# A minibinder against a Fulvivirga dienelactone hydrolase family protein

The binder covers a surface made mostly of loops, with a few strand and helix residues, on a dienelactone hydrolase family protein from Fulvivirga. This surface includes the target's C-terminus and offers acidic side chains, exposed backbone and a small nonpolar patch.

Target sequence: MRKIVKLLFLLLFASSVLHAQNTLDQNITICQTSATESFALFASNETFKKEHMNPIPFHYKEQAGKMITFETPDGKKASAYLVKANTDIDNYIFIFHEWWGLNDYIKKEADKYWHGFNKNINILAIDLYDGKLATTREEASKLVSSVTTERAESIIKGAVTFTGISSEIGTLGWCFGGGWALQAAMIAGEQAQGAVMYYGMPEKDENKIAKIEFPVLGIFAEKDGHITPEIVNTFEEDMKSASKSVEIHFYDAVHAFANPSNPDYDKNAADDAYHKSIGFLKRVLD

Starting binder, 90 residues: MAGERLTRAEARRVLNEPAPTPAARYDEIYRAVLSAAGLDTDSVEPPDRDDPHYTEGYLRYLLRKTLRRMRRAGADPDDIEFIEDVLEVV

Structure prediction before any mutation:
Amino acid sequence: MRKIVKLLFLLLFASSVLHAQNTLDQNITICQTSATESFALFASNETFKKEHMNPIPFHYKEQAGKMITFETPDGKKASAYLVKANTDIDNYIFIFHEWWGLNDYIKKEADKYWHGFNKNINILAIDLYDGKLATTREEASKLVSSVTTERAESIIKGAVTFTGISSEIGTLGWCFGGGWALQAAMIAGEQAQGAVMYYGMPEKDENKIAKIEFPVLGIFAEKDGHITPEIVNTFEEDMKSASKSVEIHFYDAVHAFANPSNPDYDKNAADDAYHKSIGFLKRVLD
Amino acid sequence: MAGERLTRAEARRVLNEPAPTPAARYDEIYRAVLSAAGLDTDSVEPPDRDDPHYTEGYLRYLLRKTLRRMRRAGADPDDIEFIEDVLEVV
Repeated sequence: MRKIVKLLFLLLFASSVLHAQNTLDQNITICQTSATESFALFASNETFKKEHMNPIPFHYKEQAGKMITFETPDGKKASAYLVKANTDIDNYIFIFHEWWGLNDYIKKEADKYWHGFNKNINILAIDLYDGKLATTREEASKLVSSVTTERAESIIKGAVTFTGISSEIGTLGWCFGGGWALQAAMIAGEQAQGAVMYYGMPEKDENKIAKIEFPVLGIFAEKDGHITPEIVNTFEEDMKSASKSVEIHFYDAVHAFANPSNPDYDKNAADDAYHKSIGFLKRVLD
Repeated sequence: MAGERLTRAEARRVLNEPAPTPAARYDEIYRAVLSAAGLDTDSVEPPDRDDPHYTEGYLRYLLRKTLRRMRRAGADPDDIEFIEDVLEVV
């Protein structure tokens, strides 16, 4: 009681001061990069690009879902790969693709989660690239850089509206999409039940962290030279200091270890991370 | 699971009671709050005794989720207000 009351008082007072300070900082320091803008800088870095092999062409014939379109607040339509639940439920998993775009690897992963839920879940794999795909590192870097925050947020808001006001939403994504999985859950507000982030850039703004009201599962690589353990540990500390629910797992692996098209794909780590991810999503969407 | 519903005063006392581990404490609080709000506790899976992820933040998440579901179901406003009050102090 005493410790909880002091914490609530400090949180309320600090929140008011932090909101004012953060608003002023945003107005003064408009060239500071957000978490998603920070990833775009990494994606244009020559060392980062050289660490990624172009994906092996893959045609996924056994798709359980189909492409759909939906309206967004900016007046432009967006698209997603939808795998519908076999039951009449409002639960959704939003999936966010890597910097290659919503390709057949991601559609296969969407189907994997659908099967892992015994088809008792809706999957919506969201296209942040408006129908475009990258098959080379240069294309991927350009596509990441072309995604504006305003367009991505509009797409996500449109996706939330598409699921309906009663839906419960979990998010999941890798790399580029790992960061957007976290941001999408914040956009979904009270409908968000949890976010799973694989080696994505975490949120750094304390005011945004203070608004996270869902559990976060983070899957990261010990040997990641860009989304480093230091960045991740800072995020974990910030979440805990704000009394938020966070669960972080490091694997002895490099960035993108869970992508089977990556030469550094680590099947054992990827399988273990998948079991943690689906178990987490089952718990929060129960 | 027809355990007797706790009174709100009984549930508030649990907020201040010690437990062997933090996870056990937060689980006991959650169950006491559900019970006092007339909600089922028997379907709630207990955590491992020392679960490092059953934190104060996770308890607040569980309470917010419960509130969302109660509001959608048109639950008794007094029960909703009780959980809102607990959420302010945990």

At the start, the binder meets the target through helix 3. Binder Y58 and Y61 lie against target P215, while binder R64, K65, R68, R69 and R72 reach toward glutamates and backbone groups. All structures and effects on binding here come from computation, so they are plausible estimates and not measurements.

Each candidate is made from, and compared with, the best design so far, called the template. Every change is in the binder.

## Helix 3 and the loop before it

Candidate 1. What does R49N do in the loop leading into helix 3?

Result: Computed binding is essentially unchanged. Neither the arginine nor the asparagine keeps a steady contact with the target here, which probably explains why the charge can go. The template keeps R49.

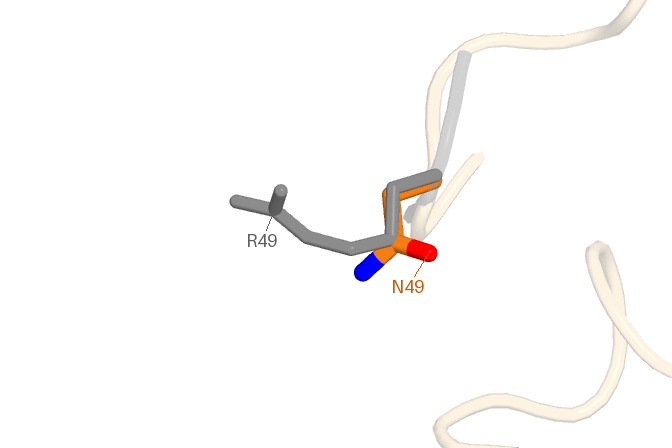
R49N, with no target residue near enough to draw; close-ups show the old side chain in gray, the new one in orange and target residues in blue. Dashes in these pictures mark polar contacts in a single prediction; some don't hold up in repeat predictions, and the text doesn't count them.

Candidate 2. How does R69H, in helix 3, affect the design?

Result: Predicted affinity decreases sharply. Binder R69 forms a salt bridge with target E168 and a hydrogen bond to the backbone of target D286. With histidine, the binder cannot be placed reliably. Histidine is shorter and mostly uncharged, so it likely lacks the reach and charge this acidic spot calls for. R69 stays.

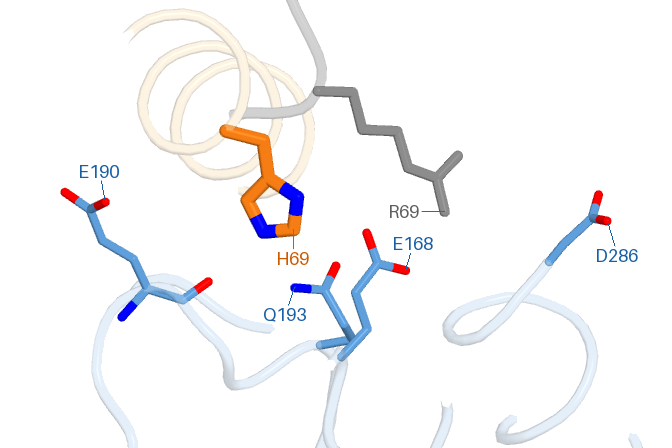
R69H beside target E168, E190, Q193 and D286.

## The target's stretch from K240 to E247

Candidate 3. What follows from T55M, early in helix 3?

Result: Computed binding goes up. The threonine only grazes target S245, and the methionine has no lasting target contact. Elsewhere, binder D51 gains a salt bridge with target K240, and binder Y54 settles against target S245 with a backbone hydrogen bond, while binder H53 leaves target E247.

The benefit therefore seems indirect. Methionine suits a helix better than beta-branched threonine and may help this turn sit differently. T55M joins the template.

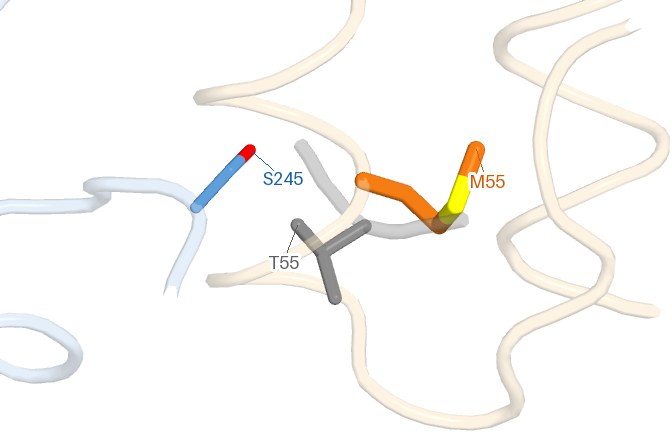
T55M beside target S245.

Candidate 4. What happens with E56S, one position along the helix?

Result: Computed binding goes down steeply. Binder E56 rests against target S243 and hydrogen bonds to it, whereas serine hardly reaches it. Binder Y54 and Y58 also lose their backbone hydrogen bonds to target S245, and binder R68 stops packing against target E190. This wider loosening, perhaps tied to serine's weak preference for helices, may matter more than the S243 contact itself. The change is dropped.

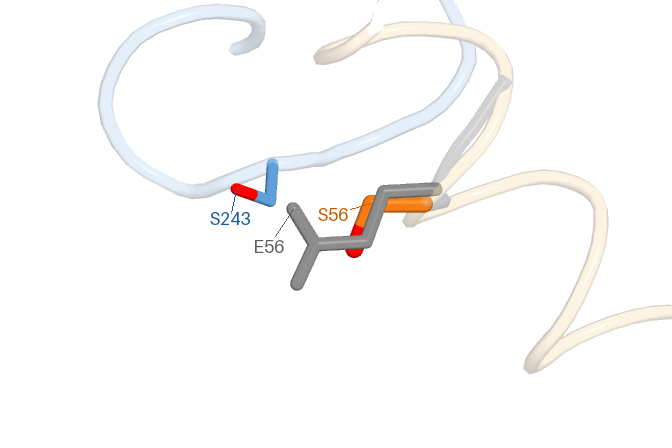
E56S beside target S243.

Candidate 5. How does the design respond to Y58D in helix 3?

Result: There is a large decrease in predicted affinity. Binder Y58 lies against target P215 and makes a backbone hydrogen bond to target S245, while the aspartate variant has no dependable placement. Aromatic rings pair well with proline, and a short, charged side chain is probably a poor cover for that nonpolar surface. Y58 is retained.

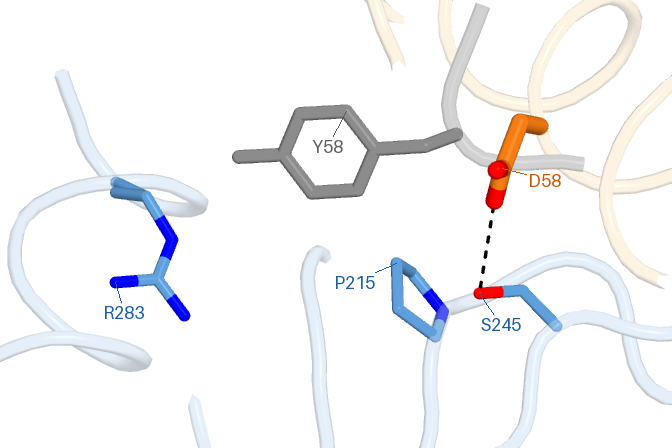
Y58D with target P215, S245 and R283.

Candidate 6. What is the effect of D51Y, in the loop just before helix 3?

Result: Predicted affinity decreases greatly. In the template, binder D51 forms a salt bridge with target K240. Tyrosine cannot supply that charge pairing, and the binder's position becomes uncertain. The cause could be the lost charge, the added bulk or an altered loop shape, since aspartate often stabilizes the start of a helix. D51 stays.

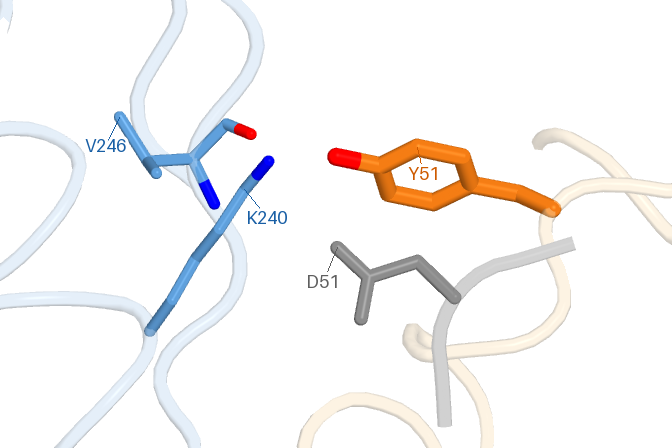
D51Y with target K240 and V246.

Candidate 7. What does Y54W, an exchange of aromatic residues in helix 3, do?

Result: Computed binding goes down by a wide margin. Binder Y54 fits against target S245 and V246, with a backbone hydrogen bond to S245. No reliable complex emerges with tryptophan, whose larger ring system may not fit where the chains approach so closely. The template keeps Y54.

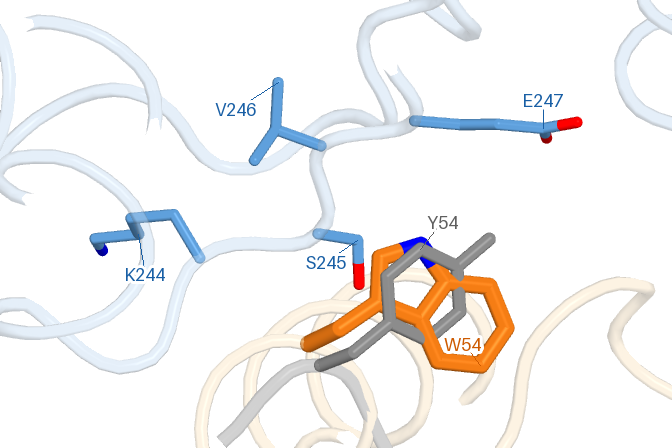
Y54W with target K244, S245, V246 and E247.

## The nonpolar patch and its acidic border

Candidate 8. What happens when the loop change E45V is combined with R60K, R64W and R68Q in helix 3?

Result: Predicted affinity decreases sharply, and the binder has no well-defined position. In the template, binder E45 only brushes target R283, but binder R60 and R64 form salt bridges with target E213. Binder R68 pairs with target E168, hydrogen bonds to the backbone of target S167 and E190, and lies along target E190 and Q191.

R60K preserves a positive charge, whereas R64W and R68Q remove charges facing acidic residues. That is a plausible cause, though no single change can be blamed. None is kept.

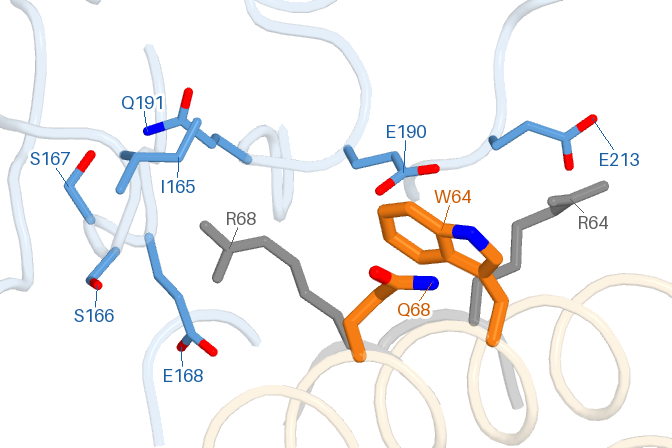
R68Q and R64W with target S167, E168, E190, Q191 and E213 among the residues drawn.

Candidate 9. How does Y61T, in the middle of helix 3, fare?

Result: Computed binding goes down a long way. Binder Y61 packs against target Q193, P215 and V284 and hydrogen bonds to the V284 backbone. The threonine variant cannot be positioned with confidence, probably because its small, branched side chain cannot span the patch that the ring covers. The template is unchanged.

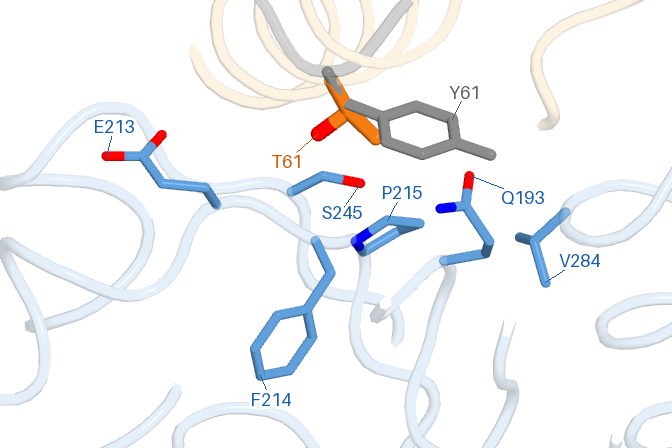
Y61T with nearby target residues, including Q193, P215 and V284.

Candidate 10. How does Y61F fare at the same position?

Result: Predicted affinity increases. Phenylalanine keeps the packing against target Q193, P215 and V284 but has no hydroxyl to bond with the backbone. Nearby, binder K65 gains a salt bridge with target E168 and a hydrogen bond to target Q193, while binder R68 loses its hydrogen bond to the backbone of target E190.

Taken with Y61T, this suggests that the ring is what matters, and that removing the hydroxyl may let K65 find better partners. Y61F joins T55M in the template.

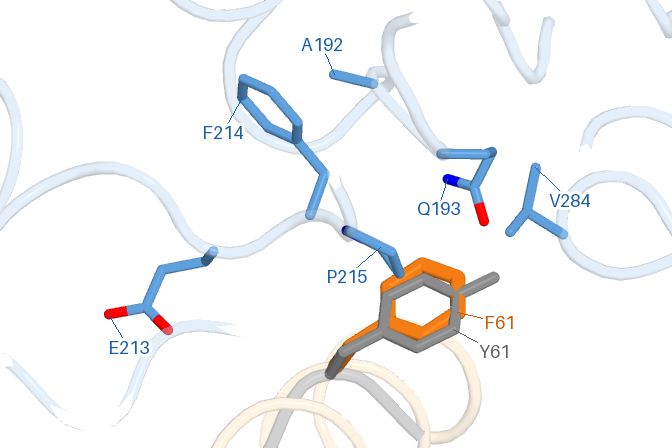
Y61F with nearby target residues, including Q193, F214, P215 and V284.

Candidate 11. What do H53E, Y58D, F61N and R68H do together along helix 3?

Result: Computed binding goes down heavily, and no trustworthy arrangement of the complex remains. In the template, binder H53 hydrogen bonds to target S243 and the backbone of target K240. Binder Y58 and F61 cover target P215, and binder R68 bonds to the backbone of target I165 and S167.

The candidate replaces the rings over P215 with small polar groups and makes the helix more negative. Y58D was very damaging alone in an earlier template and may be enough here, but the share of each change is unknown. All are discarded.

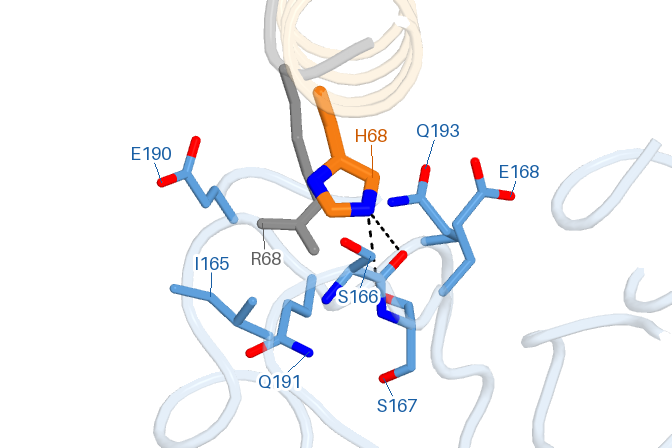
R68H with target residues including I165, S167, E168, E190 and Q191.

## The binder's periphery and the face of helix 3

Candidate 12. What comes of combining T7S and P47L in loops, R8Y in helix 1 and E56Q in helix 3?

Result: Computed binding goes up. Binder positions 7 and 8 have no stable target contact before or after, and L47 gives up the proline's packing against target R283. Binder Q56 keeps the glutamate's hydrogen bond and packing with target S243, so that contact appears not to need a charge. Binder K65 now also lies against target Q193 and bonds to the backbone of target D286.

The contacts do not reveal which change is responsible. All four enter the template.

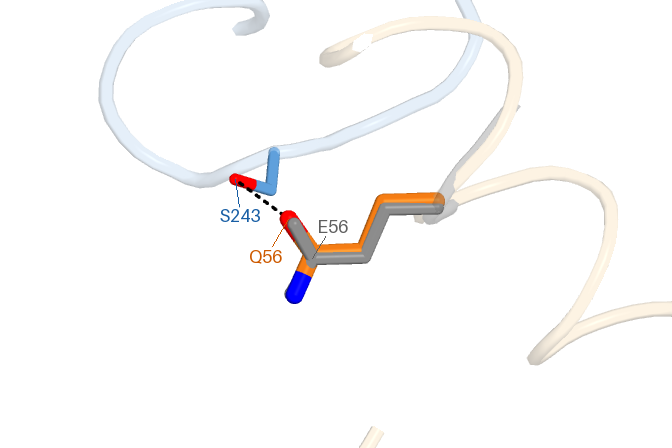
E56Q beside target S243.

Candidate 13. What comes of combining the loop change E45A with G57E, R64A and K65E in helix 3?

Result: Predicted affinity decreases greatly, leaving the binder's placement unresolved. In the template, binder E45 scarcely meets target R283, G57 makes a backbone-to-backbone hydrogen bond with target S243, and R64 pairs with target E213. Binder K65 links to target E168, Q193 and the backbone of V284 and D286.

A side chain at position 57 could crowd the close backbone approach, R64A removes a charge partner, and K65E would put an acid next to an acid. Any of these may contribute. The template stands.

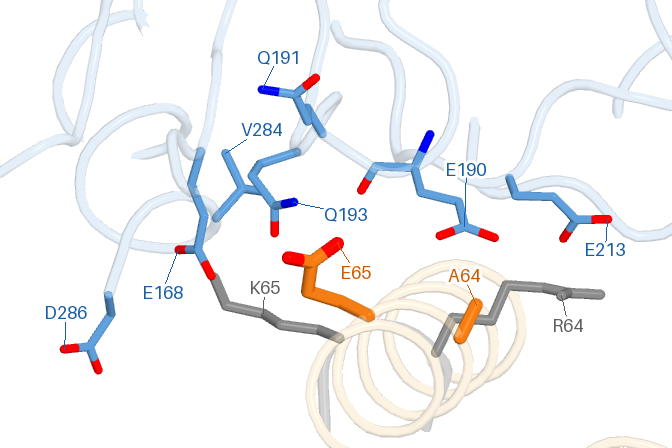
K65E and R64A with target residues including E168, Q193, E213, V284 and D286.

Candidate 14. What does Q56N do by shortening this helix 3 side chain?

Result: Predicted affinity holds about level. Asparagine only skims target S243, where glutamine packs and hydrogen bonds. Binder L47 gains contact with target R283, and binder R64 loses its salt bridge with target E213. A firm contact from position 56 to S243 thus seems dispensable in this template, and its loss alone does not explain the earlier E56S outcome. Q56 stays.

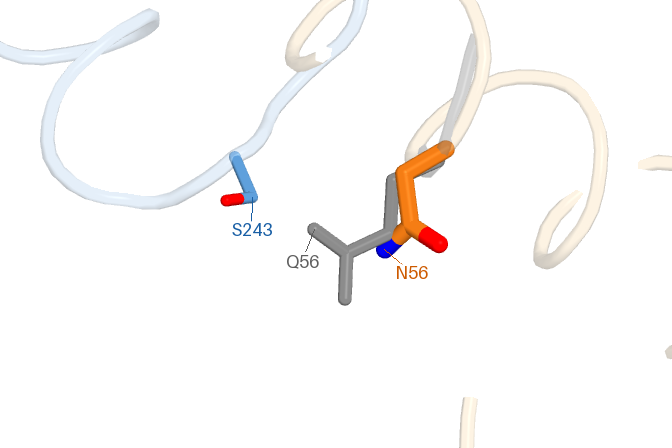
Q56N beside target S243.

Candidate 15. What is the effect of A9E in helix 1?

Result: Computed binding stays much the same. Neither residue makes a persistent contact with the target, so the added charge probably sits too far away to matter. The template keeps A9.

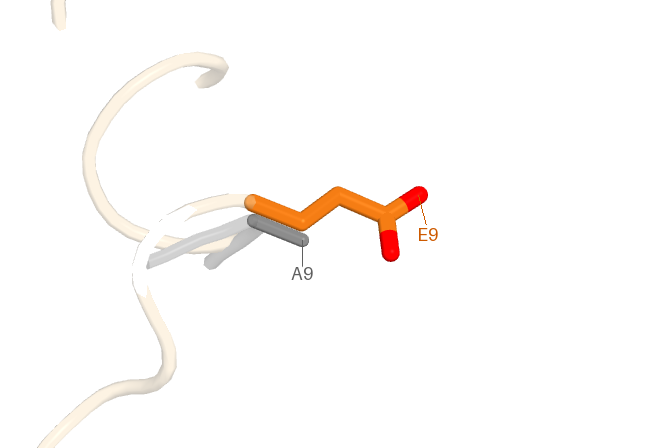
A9E, with no target residue near enough to draw.

## The whole interface

The best design is candidate 12, which carries T7S, R8Y, P47L, T55M, E56Q and Y61F. Its predicted affinity is far above that of the starting binder, and its interface is modelled with confidence.

Final sequence: MAGERLSYAEARRVLNEPAPTPAARYDEIYRAVLSAAGLDTDSVEPLDRDDPHYMQGYLRFLLRKTLRRMRRAGADPDDIEFIEDVLEVV

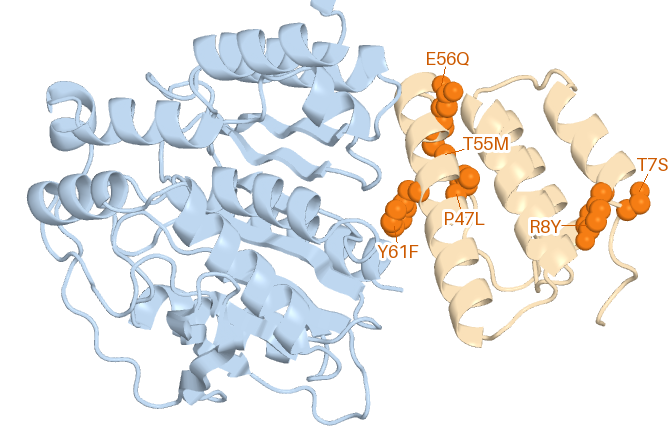
The whole final complex, with the target in pale blue, the binder in pale orange and side chains that differ from the start as orange spheres.

## What this target wants from a binder

The predictions favor a helix with aromatic rings at binder positions 58 and 61, covering target P215 and its neighbors. Tyrosine serves at 58, and phenylalanine is the best residue tried at 61. Small polar replacements are strongly disfavored at either site.

Beside these rings, they favor long, positive side chains: binder R60 and R64 toward target E213, and binder K65, R68 and R69 toward target E168 and nearby backbone. Only R69 is tested alone, so the case for the others rests on contacts and combined changes.

Along target K240 to V246, the favored binder keeps aspartate at 51, tyrosine at 54 and methionine at 55, although the methionine seems to act indirectly. Binder H53 and G57 also hydrogen bond to this stretch, but neither is tested separately. Position 56 accepts glutamate, glutamine or asparagine in the templates where they appear. Binder position 9 tolerates the change tried, as does 49 in the starting design, though R49 pairs with target E247 in the final complex and sits near the like charge of target R283.

The predictions argue against tyrosine at 51, tryptophan at 54 and serine at 56, and more broadly against removing the central rings or stripping positive charge from the face of helix 3.